# Designing a minibinder for a Sphingobacterium KTSC domain-containing protein

This site on the KTSC domain-containing protein from Sphingobacterium poses a mixed chemical problem. A binder must cover aromatic rings and methionines while accommodating the polar side chains and exposed backbone around them. All structures and binding outcomes here come from computation, not measurement.

Target sequence: MMNFNRKFEHTVDGKQILFDVTYDPSTHHFQVLENGQEVGYLLKFDMTQRVWSTEGTVEPALPAEELALLVQKNFGHFV

Starting binder, 67 residues: SLRIRYKVPDPSEGRERVMTLNEMEAALAEVERKLAADPDDRDAWMDRFFLVGGRDHAIEMIRRAAQ

This is the structural model for those sequences.
């Protein structure tokens, strides 16, 4: 029912990366896994500075703002 | 123009909504009013995030269909 998970591919520096993104509506964070890795990072909106940021030990393949735009594009669909 | 219907996450209501472009634009105007009144409304910021995505995607598909 409330499964806010999306998988999509995007090319970064000539390499295609599979992004596996899960939105948590209680925290408003996105958990991001790249290329099937077991450990990923969080993408979140900083309410104070009004910017997107990432949190975690895994280095994201894209800057946070660029990643946010990809997530934004891929979370809806036509019916 | 086409009456494209787009399924958009609605975090404030805990569901997805099916919306036309006109409906998404109206919802965005309402969310902008909420944010003007309370810029710390996290639910409204996320509503805006998903609605912007849906609006922009619908506009792109209309343009591609016209080619």
């Amino acid at each position: 029912m409330m499964n806010f998970n999306r998988k999509f591919e995007h090319t970064v520096d000539g390499k295609q990366i599979l992004f596996d993104v899960t939105y948590d509506p209680s925290t408003h964070h996105f958990q991001v896994l790249e290329n099937g890795q077991e450990v990923g990072y969080l993408l979140k909106f900083d309410m104070t500075q009004r910017v997107w940021s990432t949190e975690g030990t895994v280095e994201p393949a894209l800057p946070a703002e660029e990643l946010a735009l990809l997530v934004q594009k891929n979370f809806g669909h036509f019916v | 123009s086409l009456r494209i219907r787009y399924k958009v996450p609605d975090p404030s209501e805990g569901r997805e909504r099916v919306m036309t472009l006109n409906e998404m634009e109206a919802a965005l105007a309402e969310v902008e009013r909420k944010l003007a009144a309370d810029p710390d409304d996290r639910d409204a910021w996320m509503d805006r995030f998903f609605l912007v995505g849906g609006r922009d995607h619908a506009i792109e598909m209309i343009r591609r269909a016209a080619q």

The binder's second helix lays Trp45, Met46, Phe49 and Phe50 against the target, while its first strand runs beside the target's tail, Gly76 to Val79. Each step mutates the working design, meaning the best one so far. Residues belong to the binder unless marked as the target's.

## Step 1: Lys7 to Asn, Phe49 to Ile

Q: Lys7 pairs its backbone with target His77, and Phe49 sits in a pocket of target Phe30, Trp52, Ala68, Val71 and Gln72. What do smaller residues do?

A: They bring a large predicted loss, and the binder cannot be placed reliably. Branched isoleucine may fit the pocket poorly, though either mutation could be responsible.

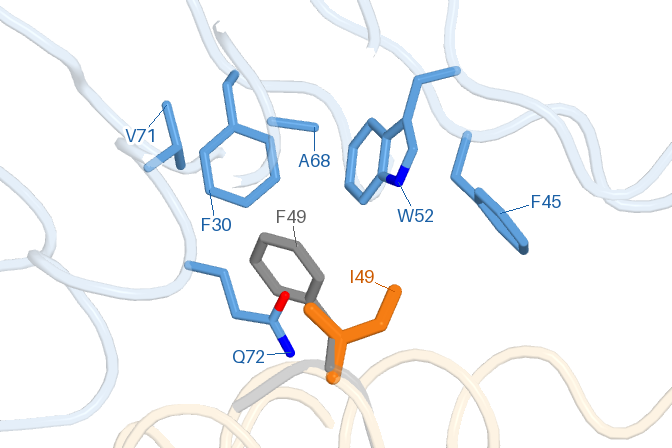
Phe49 (gray) to Ile (orange), with target residues including Phe30 and Trp52 in blue. Only one of the repeated predictions is pictured each time, with dashes for its possible hydrogen bonds; some don't hold up in repeat predictions, and the text doesn't count them.

## Step 2: Pro9 to Val, Arg42 to Glu

Q: Pro9, in the first strand, touches target Phe4 and Phe75. Arg42, in the second helix, meets target His28 and Met47. How do their replacements fare?

A: A gain is predicted, and both enter the working design. Val9 adds target Tyr23, while Glu42 keeps arginine's partners. Valine's preference for strands may help, but the two effects are not separated.

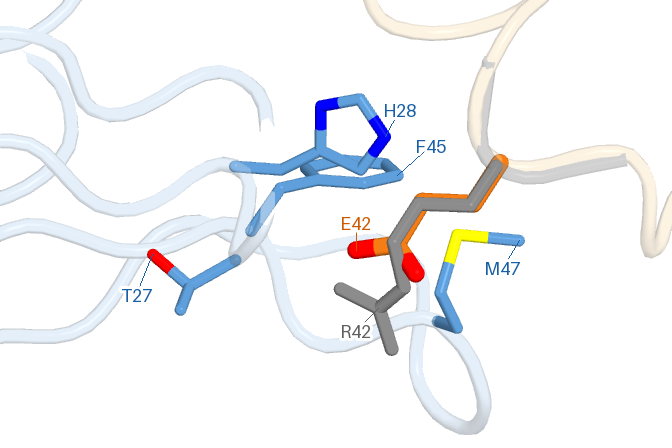
Arg42 to Glu beside target His28 and Met47.

## Step 3: Phe49 to Leu, Ala58 to Val

Q: Phe49 fills its pocket, while Ala58, further along the helix, grazes target Phe78. What follows from these hydrophobic swaps?

A: The prediction is essentially unchanged, so neither is kept. Leu49 retains target Phe30, Trp52 and Gln72 but misses Ala68 and Val71, suggesting that partial filling is tolerable here.

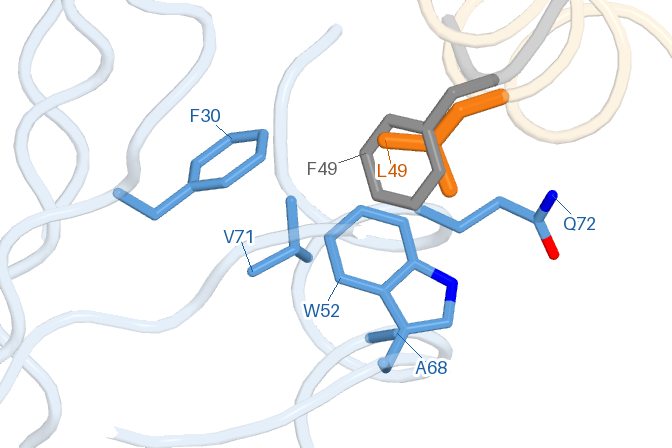
Phe49 to Leu among target Phe30, Trp52, Ala68, Val71 and Gln72.

## Step 4: Lys7 to Ser, Pro11 to Met, Trp45 to Phe, His57 to Leu

Q: Lys7 and His57 touch the target's tail, Pro11 meets target Tyr23, and Trp45 spans target Phe45, Met47 and Arg50. What if all four change?

A: The design holds level in prediction, and none is retained. Met11 adds target Pro25, but Ser7 loses target Val79 and the binder's Phe45 loses target Arg50. These effects may cancel.

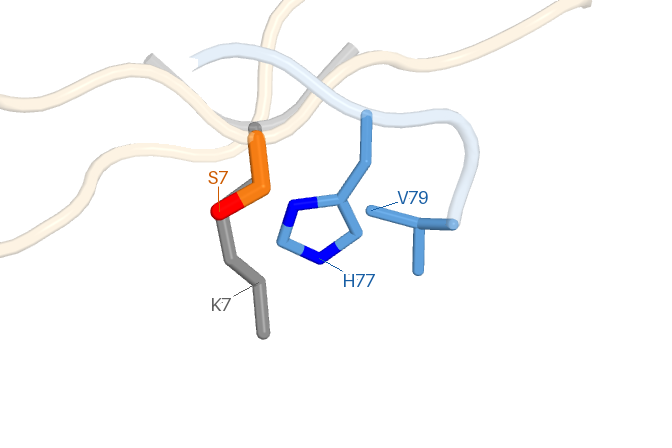
Lys7 to Ser beside target His77 and Val79.

## Step 5: Glu16 to Arg

Q: Glu16, in the second strand, touches target Phe4 and forms a salt bridge with target Arg6. What does reversing its charge do?

A: It yields a predicted gain, and Arg16 is carried forward. Arginine lies against target Met2 and Phe78, although the salt bridge and the hydrogen bonds from Arg5 and Tyr6 to the target's tail disappear. A long, positive side chain may suit the target's nearby C-terminus.

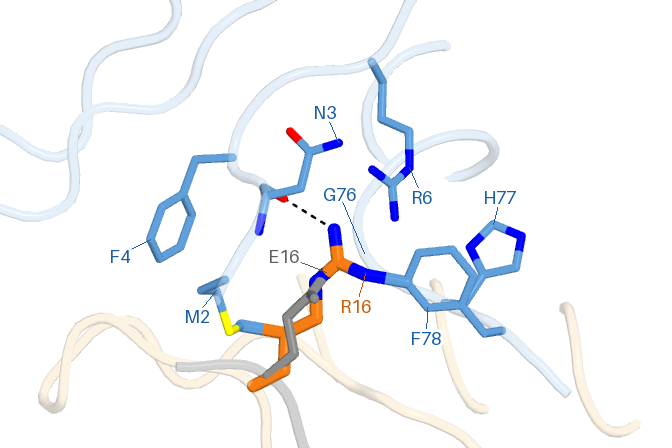
Glu16 to Arg near target Met2, Arg6 and Phe78.

## Step 6: Val8 to Ala, Arg16 to Gln, Phe49 to Leu, Phe50 to Leu

Q: Val8 brushes target Gly76, Arg16 meets target Met2 and Phe78, and Phe49 occupies its pocket. Phe50 touches target Tyr23, Phe30 and Phe75. How does trimming them all play out?

A: The predicted loss is large, with no dependable binding arrangement. Leu49 was tolerated earlier, so removing both neighboring rings, perhaps along with the charge at 16, may be too much.

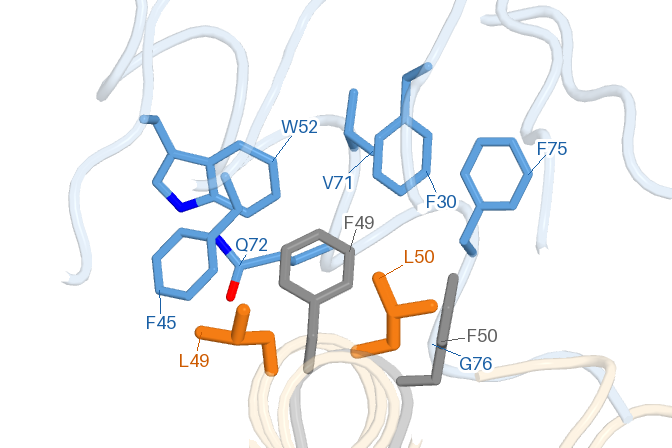
Phe49 and Phe50 to Leu near target Phe30, Trp52 and Phe75.

## Step 7: Val9 to Leu, Arg16 to Glu, Trp45 to Phe, Val52 to Thr

Q: Val9 touches target Phe4 and Tyr23, Arg16 target Met2 and Phe78, Trp45 the patch around target Arg50, and Val52 target Gln72. What is the combined effect?

A: A loss is predicted. Leu9 adds target Phe75 and Glu16 regains its salt bridge, but position 45 loses target Arg50. Undoing step 5 probably contributes.

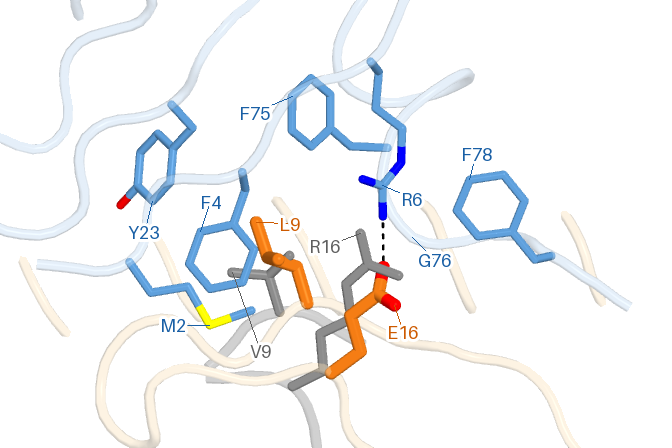
Val9 to Leu and Arg16 to Glu near target Phe4, Arg6 and Tyr23.

## Step 8: Thr20 to Asn, Trp45 to Tyr

Q: Thr20 lies in a loop with no lasting target contact, while Trp45 covers target Phe45, Met47 and Arg50. Do these swaps matter?

A: They cause a large predicted loss. Tyr45 misses target Arg50, and Asn20 finds no steady partner. This step alone cannot divide the blame.

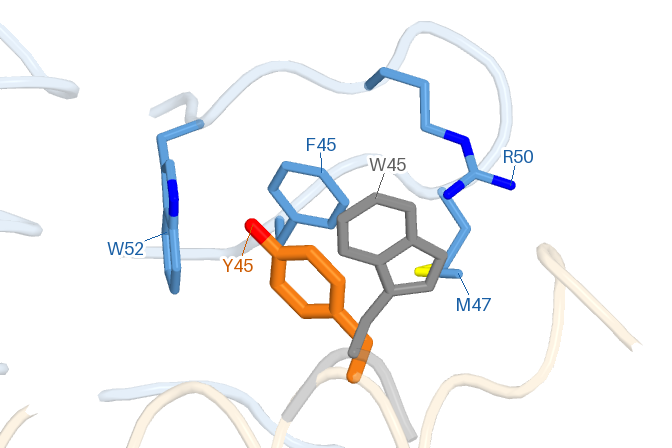
Trp45 to Tyr beside target Phe45, Met47 and Arg50.

## Step 9: Lys7 to Met

Q: Lys7 now rests against target Phe78. How does an uncharged chain of similar length compare?

A: It registers a predicted loss. Met7 pairs its backbone with target His77 and touches target Val79, but leaves target Phe78. That contact or lysine's charge may matter, although Ser7 was tolerated alongside other mutations in step 4.

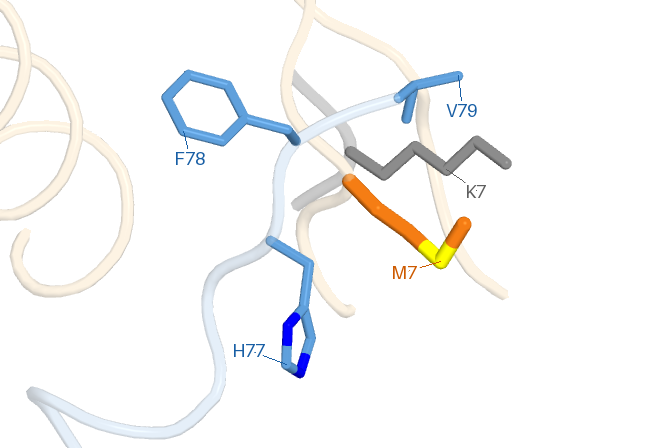
Lys7 to Met along target His77, Phe78 and Val79.

## Step 10: Pro11 to Asn, Arg16 to Lys

Q: Pro11 reaches target Tyr23 from a loop, and Arg16 meets target Met2 and Phe78. What happens when both are replaced?

A: The result is a predicted loss. The binder shifts, and neither new residue holds a steady contact. Removing proline may loosen the loop between the strands, but its effect is not isolated.

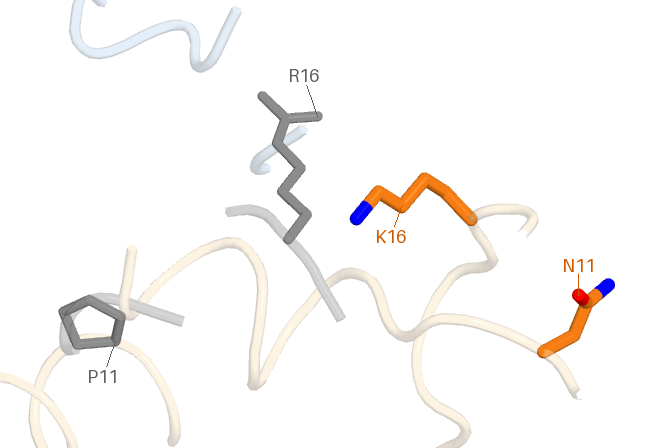
Arg16 to Lys and Pro11 to Asn, with the old binder overlaid on the new pose.

## Step 11: Trp45 to Tyr, His57 to Leu

Q: Trp45 reaches target Arg50, and His57 now hydrogen-bonds to target His77. How does this pair perform?

A: The prediction shows a loss. Tyr45 again misses target Arg50, while Leu57 touches target Gly76 and His77 without the hydrogen bond. Either missing interaction could contribute.

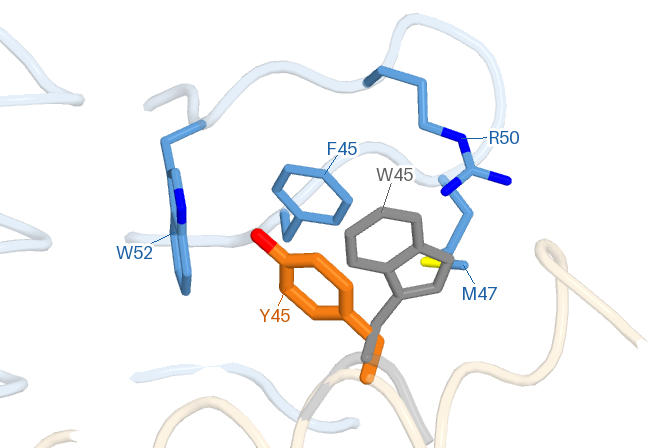
Trp45 to Tyr near target Met47, Arg50 and Trp52.

## Step 12: Pro11 to Ser, Gly53 to Ser

Q: Pro11 touches target Tyr23, and Gly53, in the second helix, skims target Gln72. What do two serines bring?

A: A large predicted loss follows. Ser53 hydrogen-bonds to the backbone of target Gln72 and Gly76, but Ser11 leaves target Tyr23 and Phe49 loses target Ala68. Crowding at 53 or a looser loop may outweigh the new bonds.

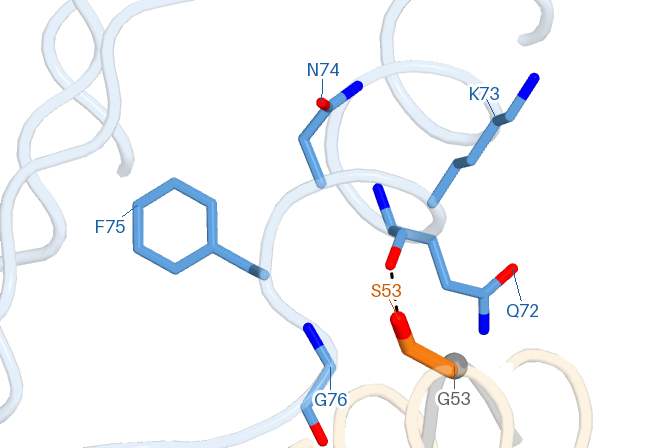
Gly53 to Ser beside target Gln72 and Gly76.

## Step 13: Thr20 to Asn

Q: Thr20 has no regular partner on the target. What does mutating it alone do?

A: The predicted loss is large, so this mutation could account for step 8. Asn20 stays off the target and Val9 loses target Tyr23, which hardly explains so much. Threonine may support the binder's own fold.

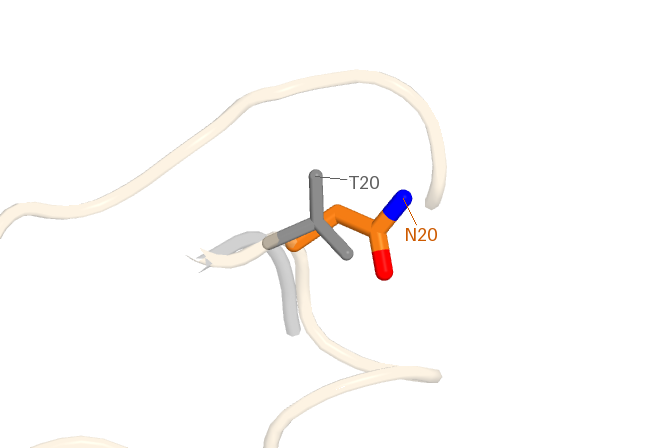
Thr20 to Asn, with no target residue close enough to draw.

## Step 14: Val9 to Phe, Asp10 to Ile, Met24 to Ile, His57 to Leu

Q: Val9 touches target Phe4 and Tyr23, and His57 bonds to target His77. Asp10 in the first strand and Met24 in the first helix lack steady target contacts. What does this more hydrophobic set do?

A: It delivers a predicted gain, and all four join the working design. Phe9 spans target Met2, Phe4, Tyr23 and Phe78, Leu57 touches target His77, and Arg16 gains a hydrogen bond to target Val79. The ring plausibly suits its aromatic neighbors, though the isoleucines could help indirectly.

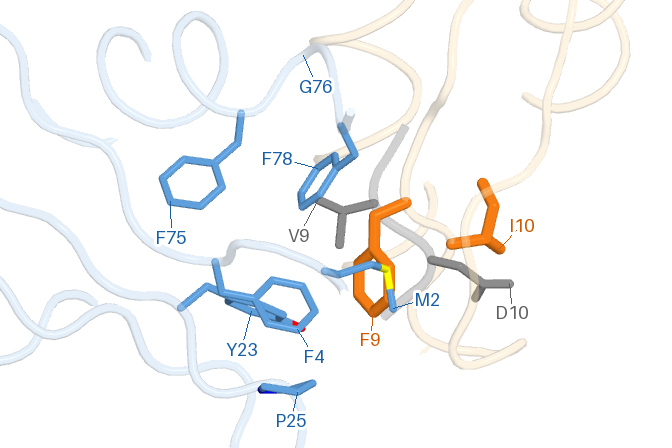
Val9 to Phe and Asp10 to Ile, with target Met2, Phe4, Tyr23 and Phe78.

## Step 15: Lys7 to Leu, Arg16 to Leu, Asp41 to Glu, Phe49 to Leu

Q: Lys7 and Arg16 hold the target's tail, loop residue Asp41 grazes target Met47, and Phe49 fills its pocket. Where do these mutations lead?

A: They lead to a large predicted loss. The binder docks differently, with Leu7 and Leu16 on target Phe4 and Phe75, and Leu49 out of the pocket. The greasier strands may offer a competing binding face.

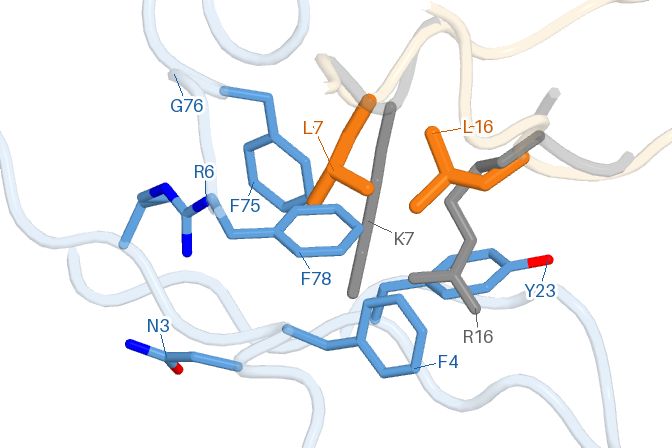
Lys7 and Arg16 to Leu near target Phe4 and Phe75, with the old binder overlaid on the new pose.

## Step 16: Arg16 to Lys

Q: Arg16 touches target Met2 and Phe78 and hydrogen-bonds to the backbone of target Val79. How does lysine compare?

A: The prediction is about even, and arginine stays. Lys16 preserves those interactions, suggesting that either long, positive side chain can serve.

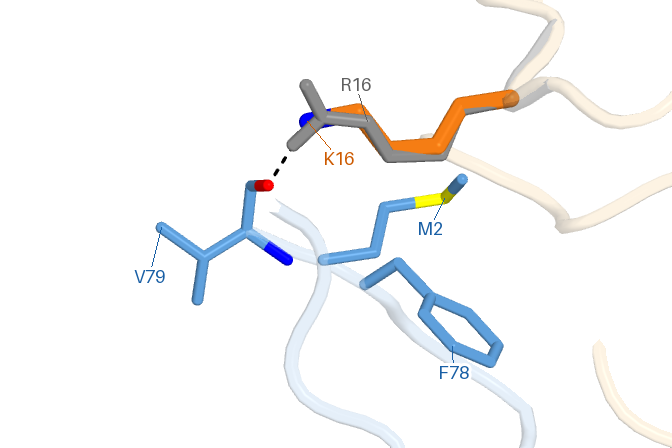
Arg16 to Lys beside target Met2, Phe78 and Val79.

## Step 17: Arg16 to Leu

Q: Arg16 links target Met2 with the target's tail. What happens with leucine there?

A: A loss is predicted. Leu16 keeps only target Met2, probably because it lacks the reach and hydrogen-bond donor needed to engage the tail.

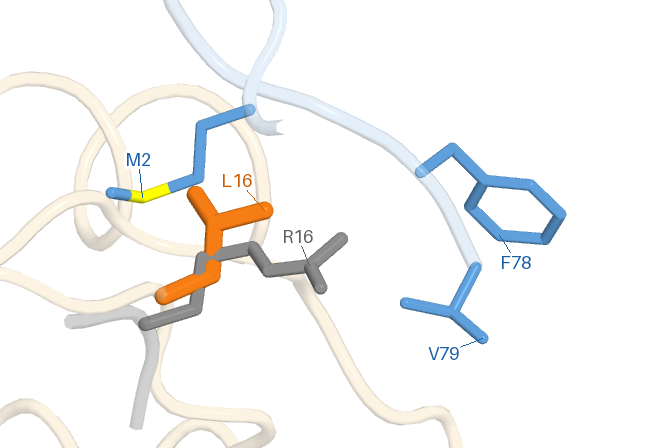
Arg16 to Leu beside target Met2, Phe78 and Val79.

## What this target wants

The best design comes from step 14 and shows a large predicted gain over the start, with a confidently modelled interface. It carries Phe9, Ile10, Arg16, Ile24, Glu42 and Leu57.

Final sequence: SLRIRYKVFIPSEGRRRVMTLNEIEAALAEVERKLAADPDDEDAWMDRFFLVGGRDLAIEMIRRAAQ

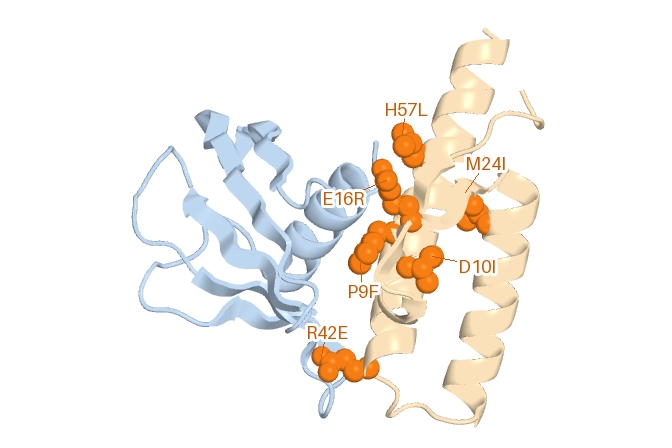
The final complex, with the target pale blue, the binder pale orange and side chains that differ from the start as orange spheres.

The predictions favor a helix face of large hydrophobic residues: Trp45, Met46, Phe49 and Phe50. Of the rings tried at 45, only tryptophan reaches target Arg50. Around this core, Glu42 and Asp43 meet target His28, Val52 meets target Gln72, and Leu57 meets target His77.

On the strands, they favor Phe9 among the target's aromatic rings, though it was never tested alone. They also favor Lys7 along the target's tail and arginine or lysine at 16.

They disfavor Asn20, Met7, and leucine or glutamate at 16. Evidence from combined mutations also warns against shrinking Phe49 and Phe50 together, putting small polar residues at 11, or enlarging Gly53. An added hydrogen bond or salt bridge does not guarantee a predicted gain, and a residue away from the interface can matter greatly.